# Fitting a minibinder to archaeal transcription factor E

The site on archaeal transcription factor E poses a problem of mixed chemistry. Its helices expose leucines and isoleucines among arginines, lysines and polar amides, so a binder has to cover greasy surface without stranding the polar groups next door. Our starting point is a 73-residue minibinder with two helices.

Target sequence, possibly a single domain of the protein: MVSGEELAKTPAFERILNRVGGEHGSKVAKVLLDKGEATDEEIANEIDVRLNLVRKILYDLYDNQVVDYRRTRDKETGWYIYYWHVEPDRALELLNDNKRTLLGKLKDRLEHEQSTLFFTCCNDCPRLEFDEAVEQNFECPKCGEKMQEFDNSGIIKALESQIETLEQELRGTS

Starting binder: QKEKKKISLKVIMKWIIKWFLKDFEEDEEKNGGGHDDDDDDDDDKDEKYGSTQLIIIFDIFLDLFERFAKKEQ

Computed backbone of the complex, before any changes:
């Protein structure tokens, strides 16, 4: 079982909350984690933000499965009262699913960069794969200069580093 | 140890970002935008995650790039 406090300490998650919920997204989530659950009015009072803005933030977080609600009927008015809470397991799984998606794309690109010869001229022109360069008789389609094999070892190194970092982070969830 | 030629981090970032955006567009290309003959597909059943998911994945990628850039400094 994942604790909401451990999730809130992750800097990448705080950044995602503020991107999804705007300037106050992480503040809204922090109130919910501290209280366990809260109404939009309680959150607005706690962080001193207008109620309508808090509502927008909550629905943006809800659309991204970071928060959910339960509702109850007020016996005196007949209206529903919404009590919001963070879903820490779903929020963590959302983050990890997106990391896995990125990891797969990075691995596919790395394999392509390792198994393909690339060609370019030295003038910031397009980088072509071998088959494309053959079709152009190794002449740059932009400037006409002769293309030479491009050393992509720096790109490969960057991809390998990013893959290793993601794998280490995902391994820490098992 | 001989001084190595440094590939610009901006060039590396440009190529990886360009590839990433193009690859993600291909995953969403199933949605014919116009009315010409694309009404036969029905991708309104599970497309709802695309724009927010792309933003989240891109933020993860930028964080990785920043860490890589610091490591190379």
């Amino acid at each position: 079982m994942v604790s909401g406090e451990e999730l809130a300490k992750t800097p990448a998650f705080e950044r995602i909350l503020n991107r999804v919920g705007g300037e106050h997204g992480s503040k809204v989530a922090k109130v919910l984690l501290d209280k366990g659950e809260a109404t939009d009015e309680e959150i607005a009072n706690e962080i001193d933000v207008r109620l309508n803005l808090v509502r927008k933030i909550l629905y943006d977080l809800y659309d991204n499965q970071v928060v959910d609600y339960r509702r109850t009927r007020d016996k005196e008015t007949g209206w529903y009262i919404y009590y919001w809470h963070v879903e820490p397991d779903r929020a963590l799984e959302l983050l990890n699913d997106n990391k896995r998606t990125l990891l797969g794309k990075l691995k596919d690109r790395l394999e392509h960069e390792q198994s393909t010869l690339f060609f370019t001229c030295c003038n910031d022109c397009p980088r072509l794969e071998f088959d494309e360069a053959v079709e152009q008789n190794f002449e740059c389609p932009k400037c006409g200069e002769k293309m030479q094999e491009f050393d992509n070892s720096g790109i490969i190194k960057a991809l390998e580093s990013q893959i290793e970092t993601l794998e280490q982070e995902l391994r820490g969830t098992s | 140890q001989k001084e190595k030629k440094k590939i610009s981090l901006k060039v590396i970032m440009k190529w990886i970002i360009k590839w990433f955006l193009k690859d993600f567009e291909e995953d969403e290309e199933k949605n014919g935008g116009g009315h010409d003959d694309d009404d036969d597909d029905d991708d309104d059943k599970d497309e709802k995650y695309g724009s927010t998911q792309l933003i989240i994945i891109f933020d993860i990628f930028l964080d990785l790039f920043e860490r890589f850039a610091k490591k190379e400094q």

Every structure and every effect on binding here comes from computation, not measurement. Each step mutates the best design so far, called the parent, and is compared with it. Mutated positions always belong to the binder.

## Q to M at position 53, L to M at position 64

With both methionines in place, computed binding goes down. Binder Q53 hydrogen-bonds to target N98, whereas M53 only rests against it. M64 keeps the leucine's contacts with target Q162, T165 and L166 and adds a backbone hydrogen bond to Q162. Losing the amide is a plausible cost, though binder D23 also loses its salt bridge to target K105. The parent stays.

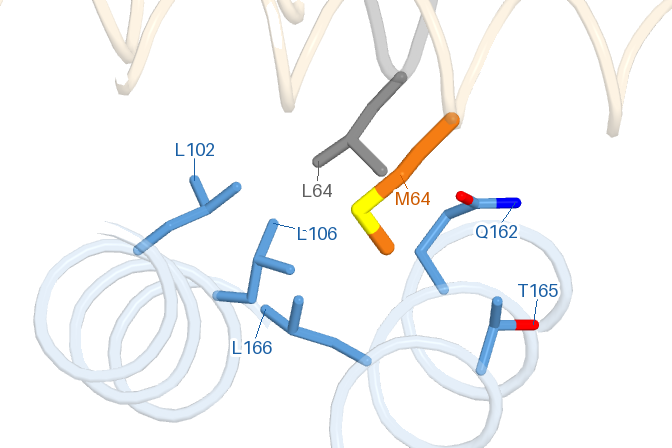
L to M at position 64 near target Q162, T165 and L166, with the old side chain gray, the new one orange and target residues blue. Each close-up shows one of several predicted models, with close polar atoms joined by dashes; only those that persist from model to model count as bonds in the text.

## D to F at position 59, L to V at position 64

Predicted affinity holds about level. F59 trades the aspartate's salt bridge with target R19 for packing against R15 and R19, whose long side chains offer surface to a ring. The smaller V64 still reaches target Q162, T165 and L166. Neither mutation is kept.

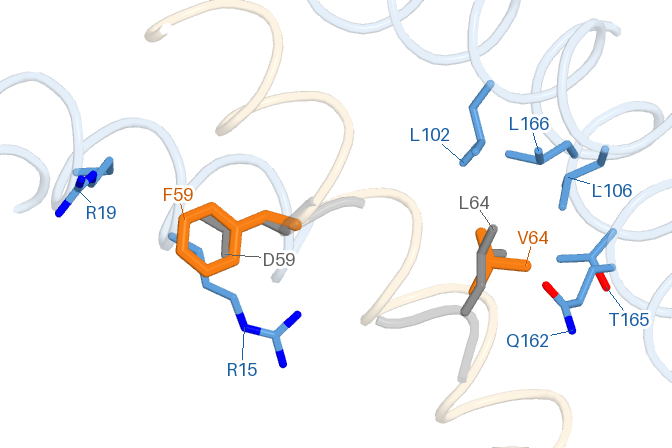
D to F at position 59 and L to V at position 64, with target R15, R19, Q162, T165 and L166.

## Q to N at position 1, I to T at position 12

This pair is predicted to be tolerated, without a gain. Position 1 has no lasting contact with the target in either form. Binder I12 only grazes target G154, I155 and A158, and threonine, also branched, settles against I155. The parent is unchanged.

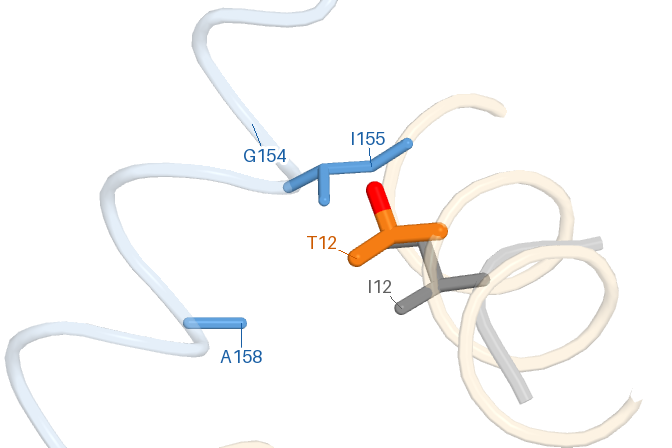
I to T at position 12, beside target G154, I155 and A158.

## I to V at position 56, I to E at position 57

Together these are computed to be unfavorable, and they are dropped. In the parent, I56 lies against target I16 and N98, and I57 against N98, T101 and L102. The variant cannot be placed reliably on the target. Trimming one hydrophobic side chain while putting a charge next door may be the cause.

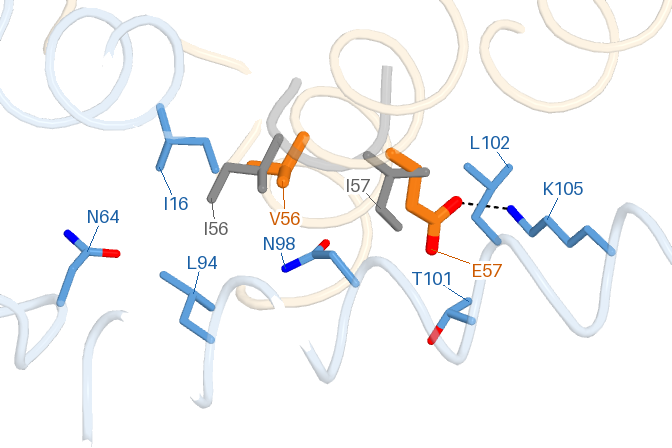
I to V at position 56 and I to E at position 57, with target I16, N98, T101 and L102.

## F to M at position 20, D to E at position 27

Computed binding hardly moves. M20 only brushes target L102 and K105, which the phenylalanine packs against, while E27 preserves the salt bridge to K105. The ring at position 20 seems dispensable here, but the parent carries on.

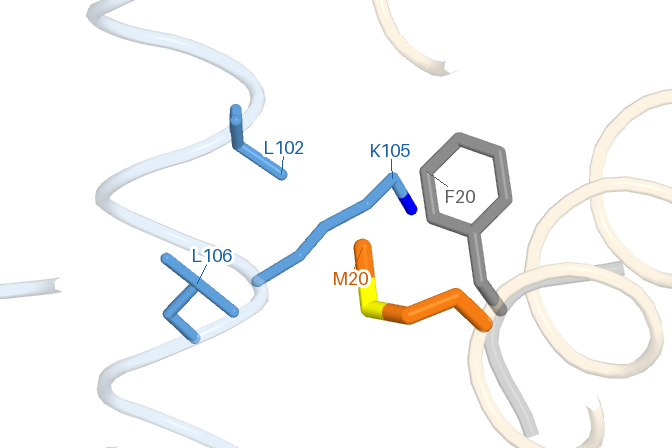
F to M at position 20, near target L102, K105 and L106.

## I to V at position 12, Y to S at position 49

The result is little change in predicted affinity. Like threonine before it, V12 sits against target I155, and neither tyrosine nor serine at position 49 holds a steady contact. Both mutations are set aside.

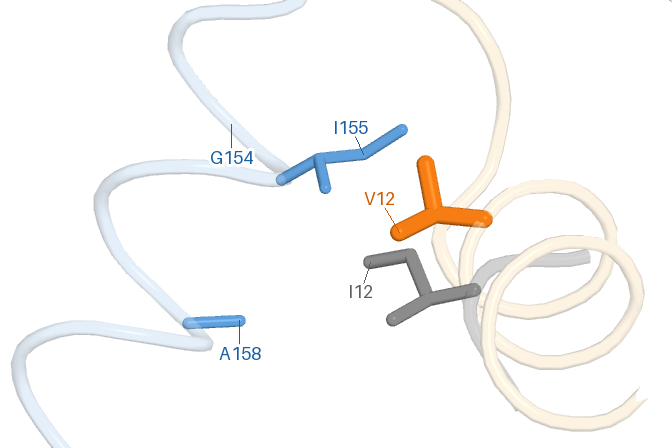
V replacing I at position 12, with target G154, I155 and A158.

## F to Y at position 61, D to E at position 63

These two are computed to be roughly neutral. Y61 extends the ring's contacts from target L102 to L106 and Q162. E63 gives up the aspartate's salt bridge to target R15 and just skims P11 and A12. A gain and a loss may be cancelling, and the parent remains.

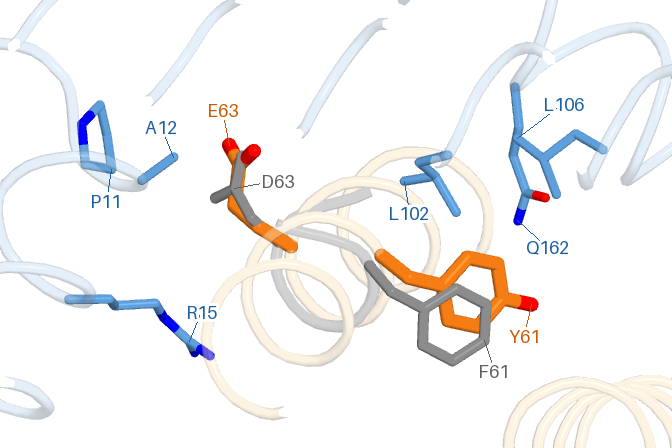
F to Y at position 61 and D to E at position 63, with target P11, A12, R15, L102, L106 and Q162.

## D to V at position 59, F to P at position 68

Predicted affinity falls, and no trustworthy binding geometry emerges. The parent's D59 pairs with target R19, and its F68 covers target A158 and S161. Since the variant with F59 manages without that salt bridge, suspicion leans toward proline, which removes a ring and tends to disrupt a helix. Neither is retained.

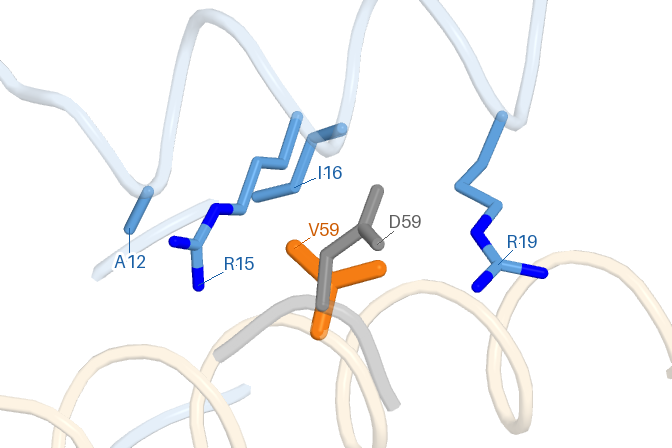
D to V at position 59, near target A12, R15, I16 and R19.

## V to N at position 11, I to Q at position 57

Computed binding goes up. Position 11 makes no stable contact before or after, which points tentatively to position 57. Isoleucine offers only packing, against target N98, T101 and L102. Glutamine keeps the first two and hydrogen-bonds to N98 and K105, so a neutral amide appears to suit this polar patch. Binder I56 also gains target L94, although binder D27 loses its bridge to K105. This variant becomes the parent.

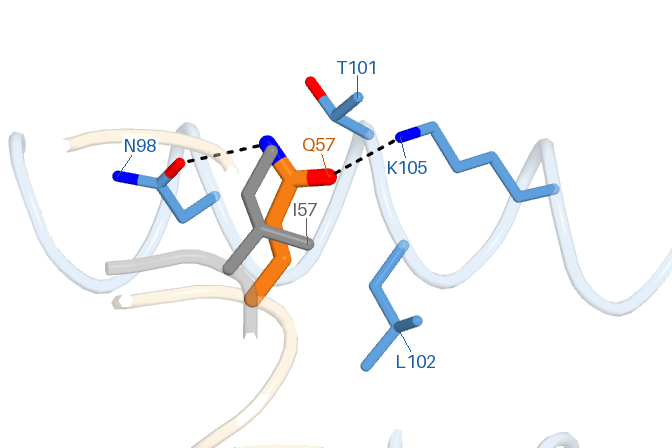
I to Q at position 57, among target N98, T101, L102 and K105.

## I to M at position 12, Q to Y at position 57

The combination is predicted to be severely damaging, and the modelled complex becomes unreliable. In the parent, I12 rests on target G154 and I155, and Q57 bonds to N98 and K105. A bulky tyrosine probably cannot reproduce the amide's geometry, though methionine may share the blame. Both are discarded.

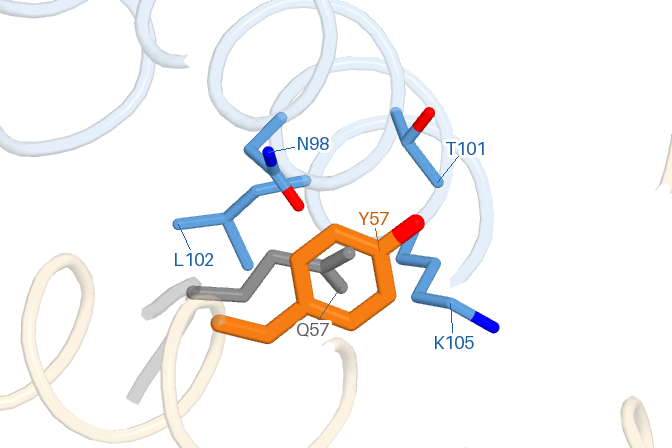
Q to Y at position 57, with target N98, T101, L102 and K105.

## Q to L at position 53, I to L at position 60

With the two leucines, predicted affinity drops. The parent's Q53 hydrogen-bonds to target N64 and N98, while L53 makes only glancing contact with L94 and N98. L60 keeps target L95, N98 and K99 but loses L102. As with methionine, a nonpolar residue at position 53 accompanies a decline, although the altered shape at 60 could matter too. The parent stands.

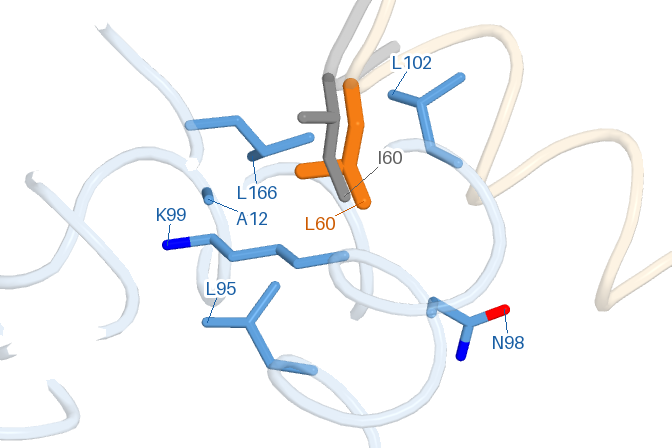
I to L at position 60, surrounded by target L95, N98, K99 and L102.

## W to D at position 19, F to L at position 68

This step is computed to be unfavorable. Binder W19 spreads across target K105, L106 and R109. Aspartate forms salt bridges with R109 and R127, but covers less surface and sits near the like-charged E113. L68 retains only A158 of the ring's target partners K157, A158 and S161. The new charge pairs apparently do not repay the loss of two aromatic rings, and the variant is dropped.

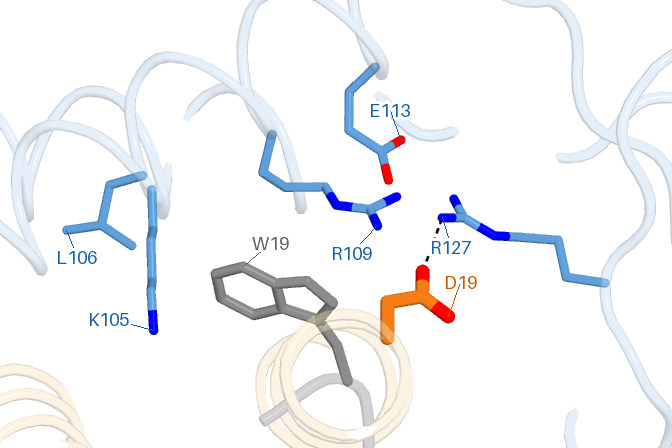
W to D at position 19, with target K105, L106, R109, E113 and R127.

## K to R at position 48, I to S at position 56

Computed binding goes down sharply. Arginine moves the salt bridge at position 48 from target D60 to target D63, a seemingly modest exchange. Serine, however, hardly reaches the target, where isoleucine fills the space among I16, L94 and N98. That lost hydrophobic packing is the likelier cause. The parent is kept.

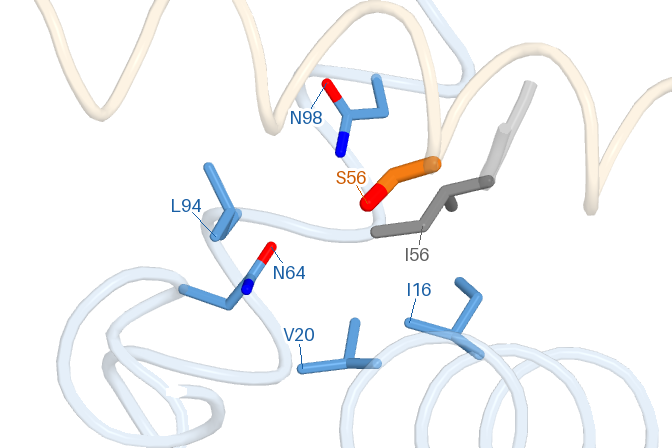
I to S at position 56, near target I16, V20, N64, L94 and N98.

## Y to N at position 49, I to S at position 56

Predicted affinity falls steeply. Position 49 gives up only a faint contact with target N64. S56 touches target I16 but not L94 or N98, and binder Q53 and Q57 both lose their hydrogen bonds to N98. Two large losses sharing this serine suggest that I56 anchors its polar neighbors, so it stays, along with Y49.

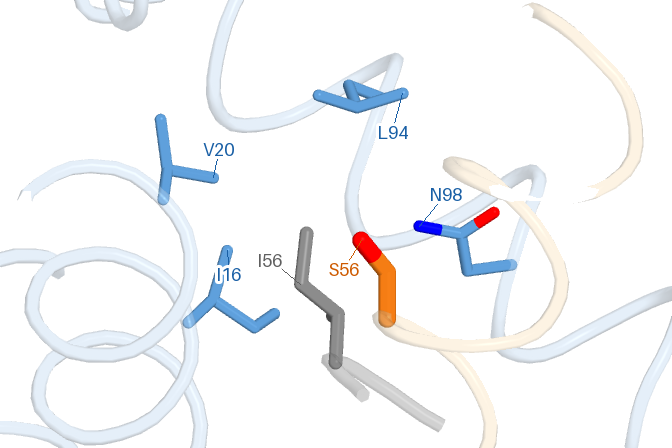
S replacing I at position 56, with target I16, V20, L94 and N98.

## D to K at position 59, I to K at position 60

The two lysines are predicted to be highly damaging, leaving no dependable model of the complex. Judging from the parent, K59 would face target R19 with a like charge, and K60 would carry a charge in among target L95, K99 and L102. Repulsion and a buried charge are both reasonable explanations. Neither lysine goes forward.

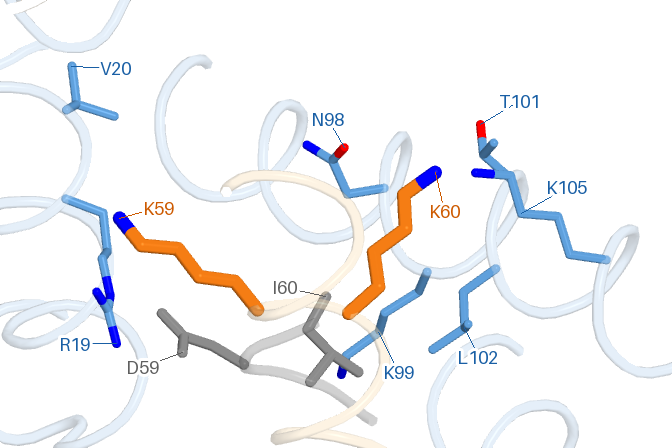
D to K at position 59 and I to K at position 60, laid onto the parent's pose near target R19, N98, K99 and L102.

## Q to N at position 53, L to T at position 64

Predicted affinity rises. The shorter N53 lets go of target N64 but keeps the hydrogen bond to N98. T64 preserves the packing on target Q162, T165 and L166 and adds a hydrogen bond to Q162, while binder F61 gains a backbone bond to the same residue. Threonine is shaped like the tolerated valine but carries a hydroxyl, which may suit this partly polar spot. The credit cannot be divided, and both mutations enter the parent.

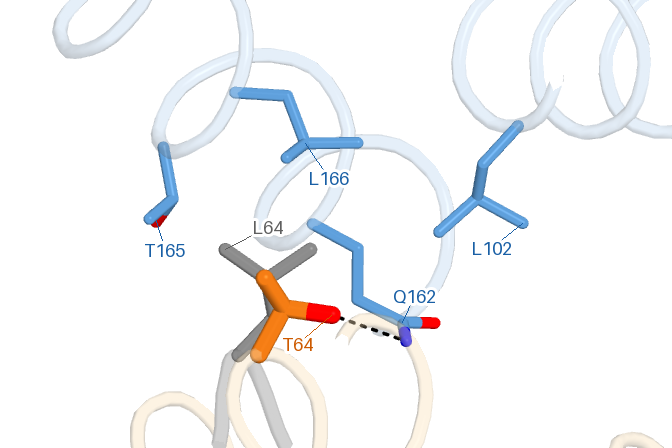
L to T at position 64, with target L102, Q162, T165 and L166.

## F to L at position 65, K to R at position 71

This pair is computed to be favorable, and both are kept. L65 holds on to target Q162 but loses the phenylalanine's contact with A158. R71 skims target S161, as lysine does, and also T165. These contacts do not explain the improvement.

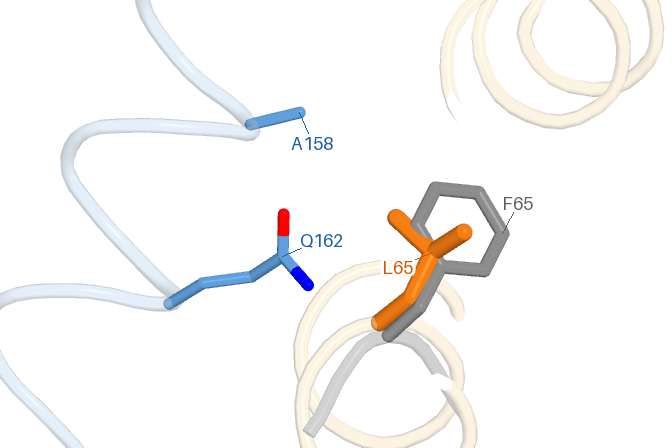
F to L at position 65, beside target A158 and Q162.

## The resulting design

The best design combines N11, N53, Q57, T64, L65 and R71. Its computed binding is far better than the starting binder's, and its interface is predicted with confidence.

Final binder: QKEKKKISLKNIMKWIIKWFLKDFEEDEEKNGGGHDDDDDDDDDKDEKYGSTNLIIQFDIFLDTLERFAKREQ

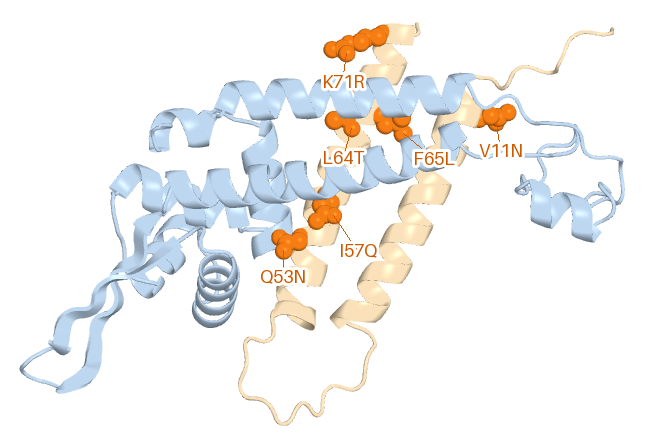
The whole final complex, with the target pale blue, the binder pale orange and side chains that differ from the start as orange spheres.

## What this target wants

The predictions favor hydrophobic anchors flanked by neutral hydrogen-bonding side chains. On the binder's second helix, isoleucine at 56 fills the space by target I16 and L94, and isoleucine at 60 fits against L95 and L102. Amides at 53 and 57 engage target N98, and threonine at 64 engages Q162.

Aromatic residues cover the broader surfaces: binder W15 and W19 around target R109, F61 on L102 and L106, and F68 on K157, A158 and S161. Around them, binder D23 and D27 pair with target K105, D59 with R19, and R67 with E169. Positions 12 and 20 appear more forgiving.

Since every mutation comes with a partner, the warnings are inferences. The predictions argue most strongly against serine at 56, lysines at 59 and 60, and tyrosine at 57 combined with methionine at 12. They also discourage nonpolar residues at 53, glutamate at 57, and giving up the rings at 19 and 68.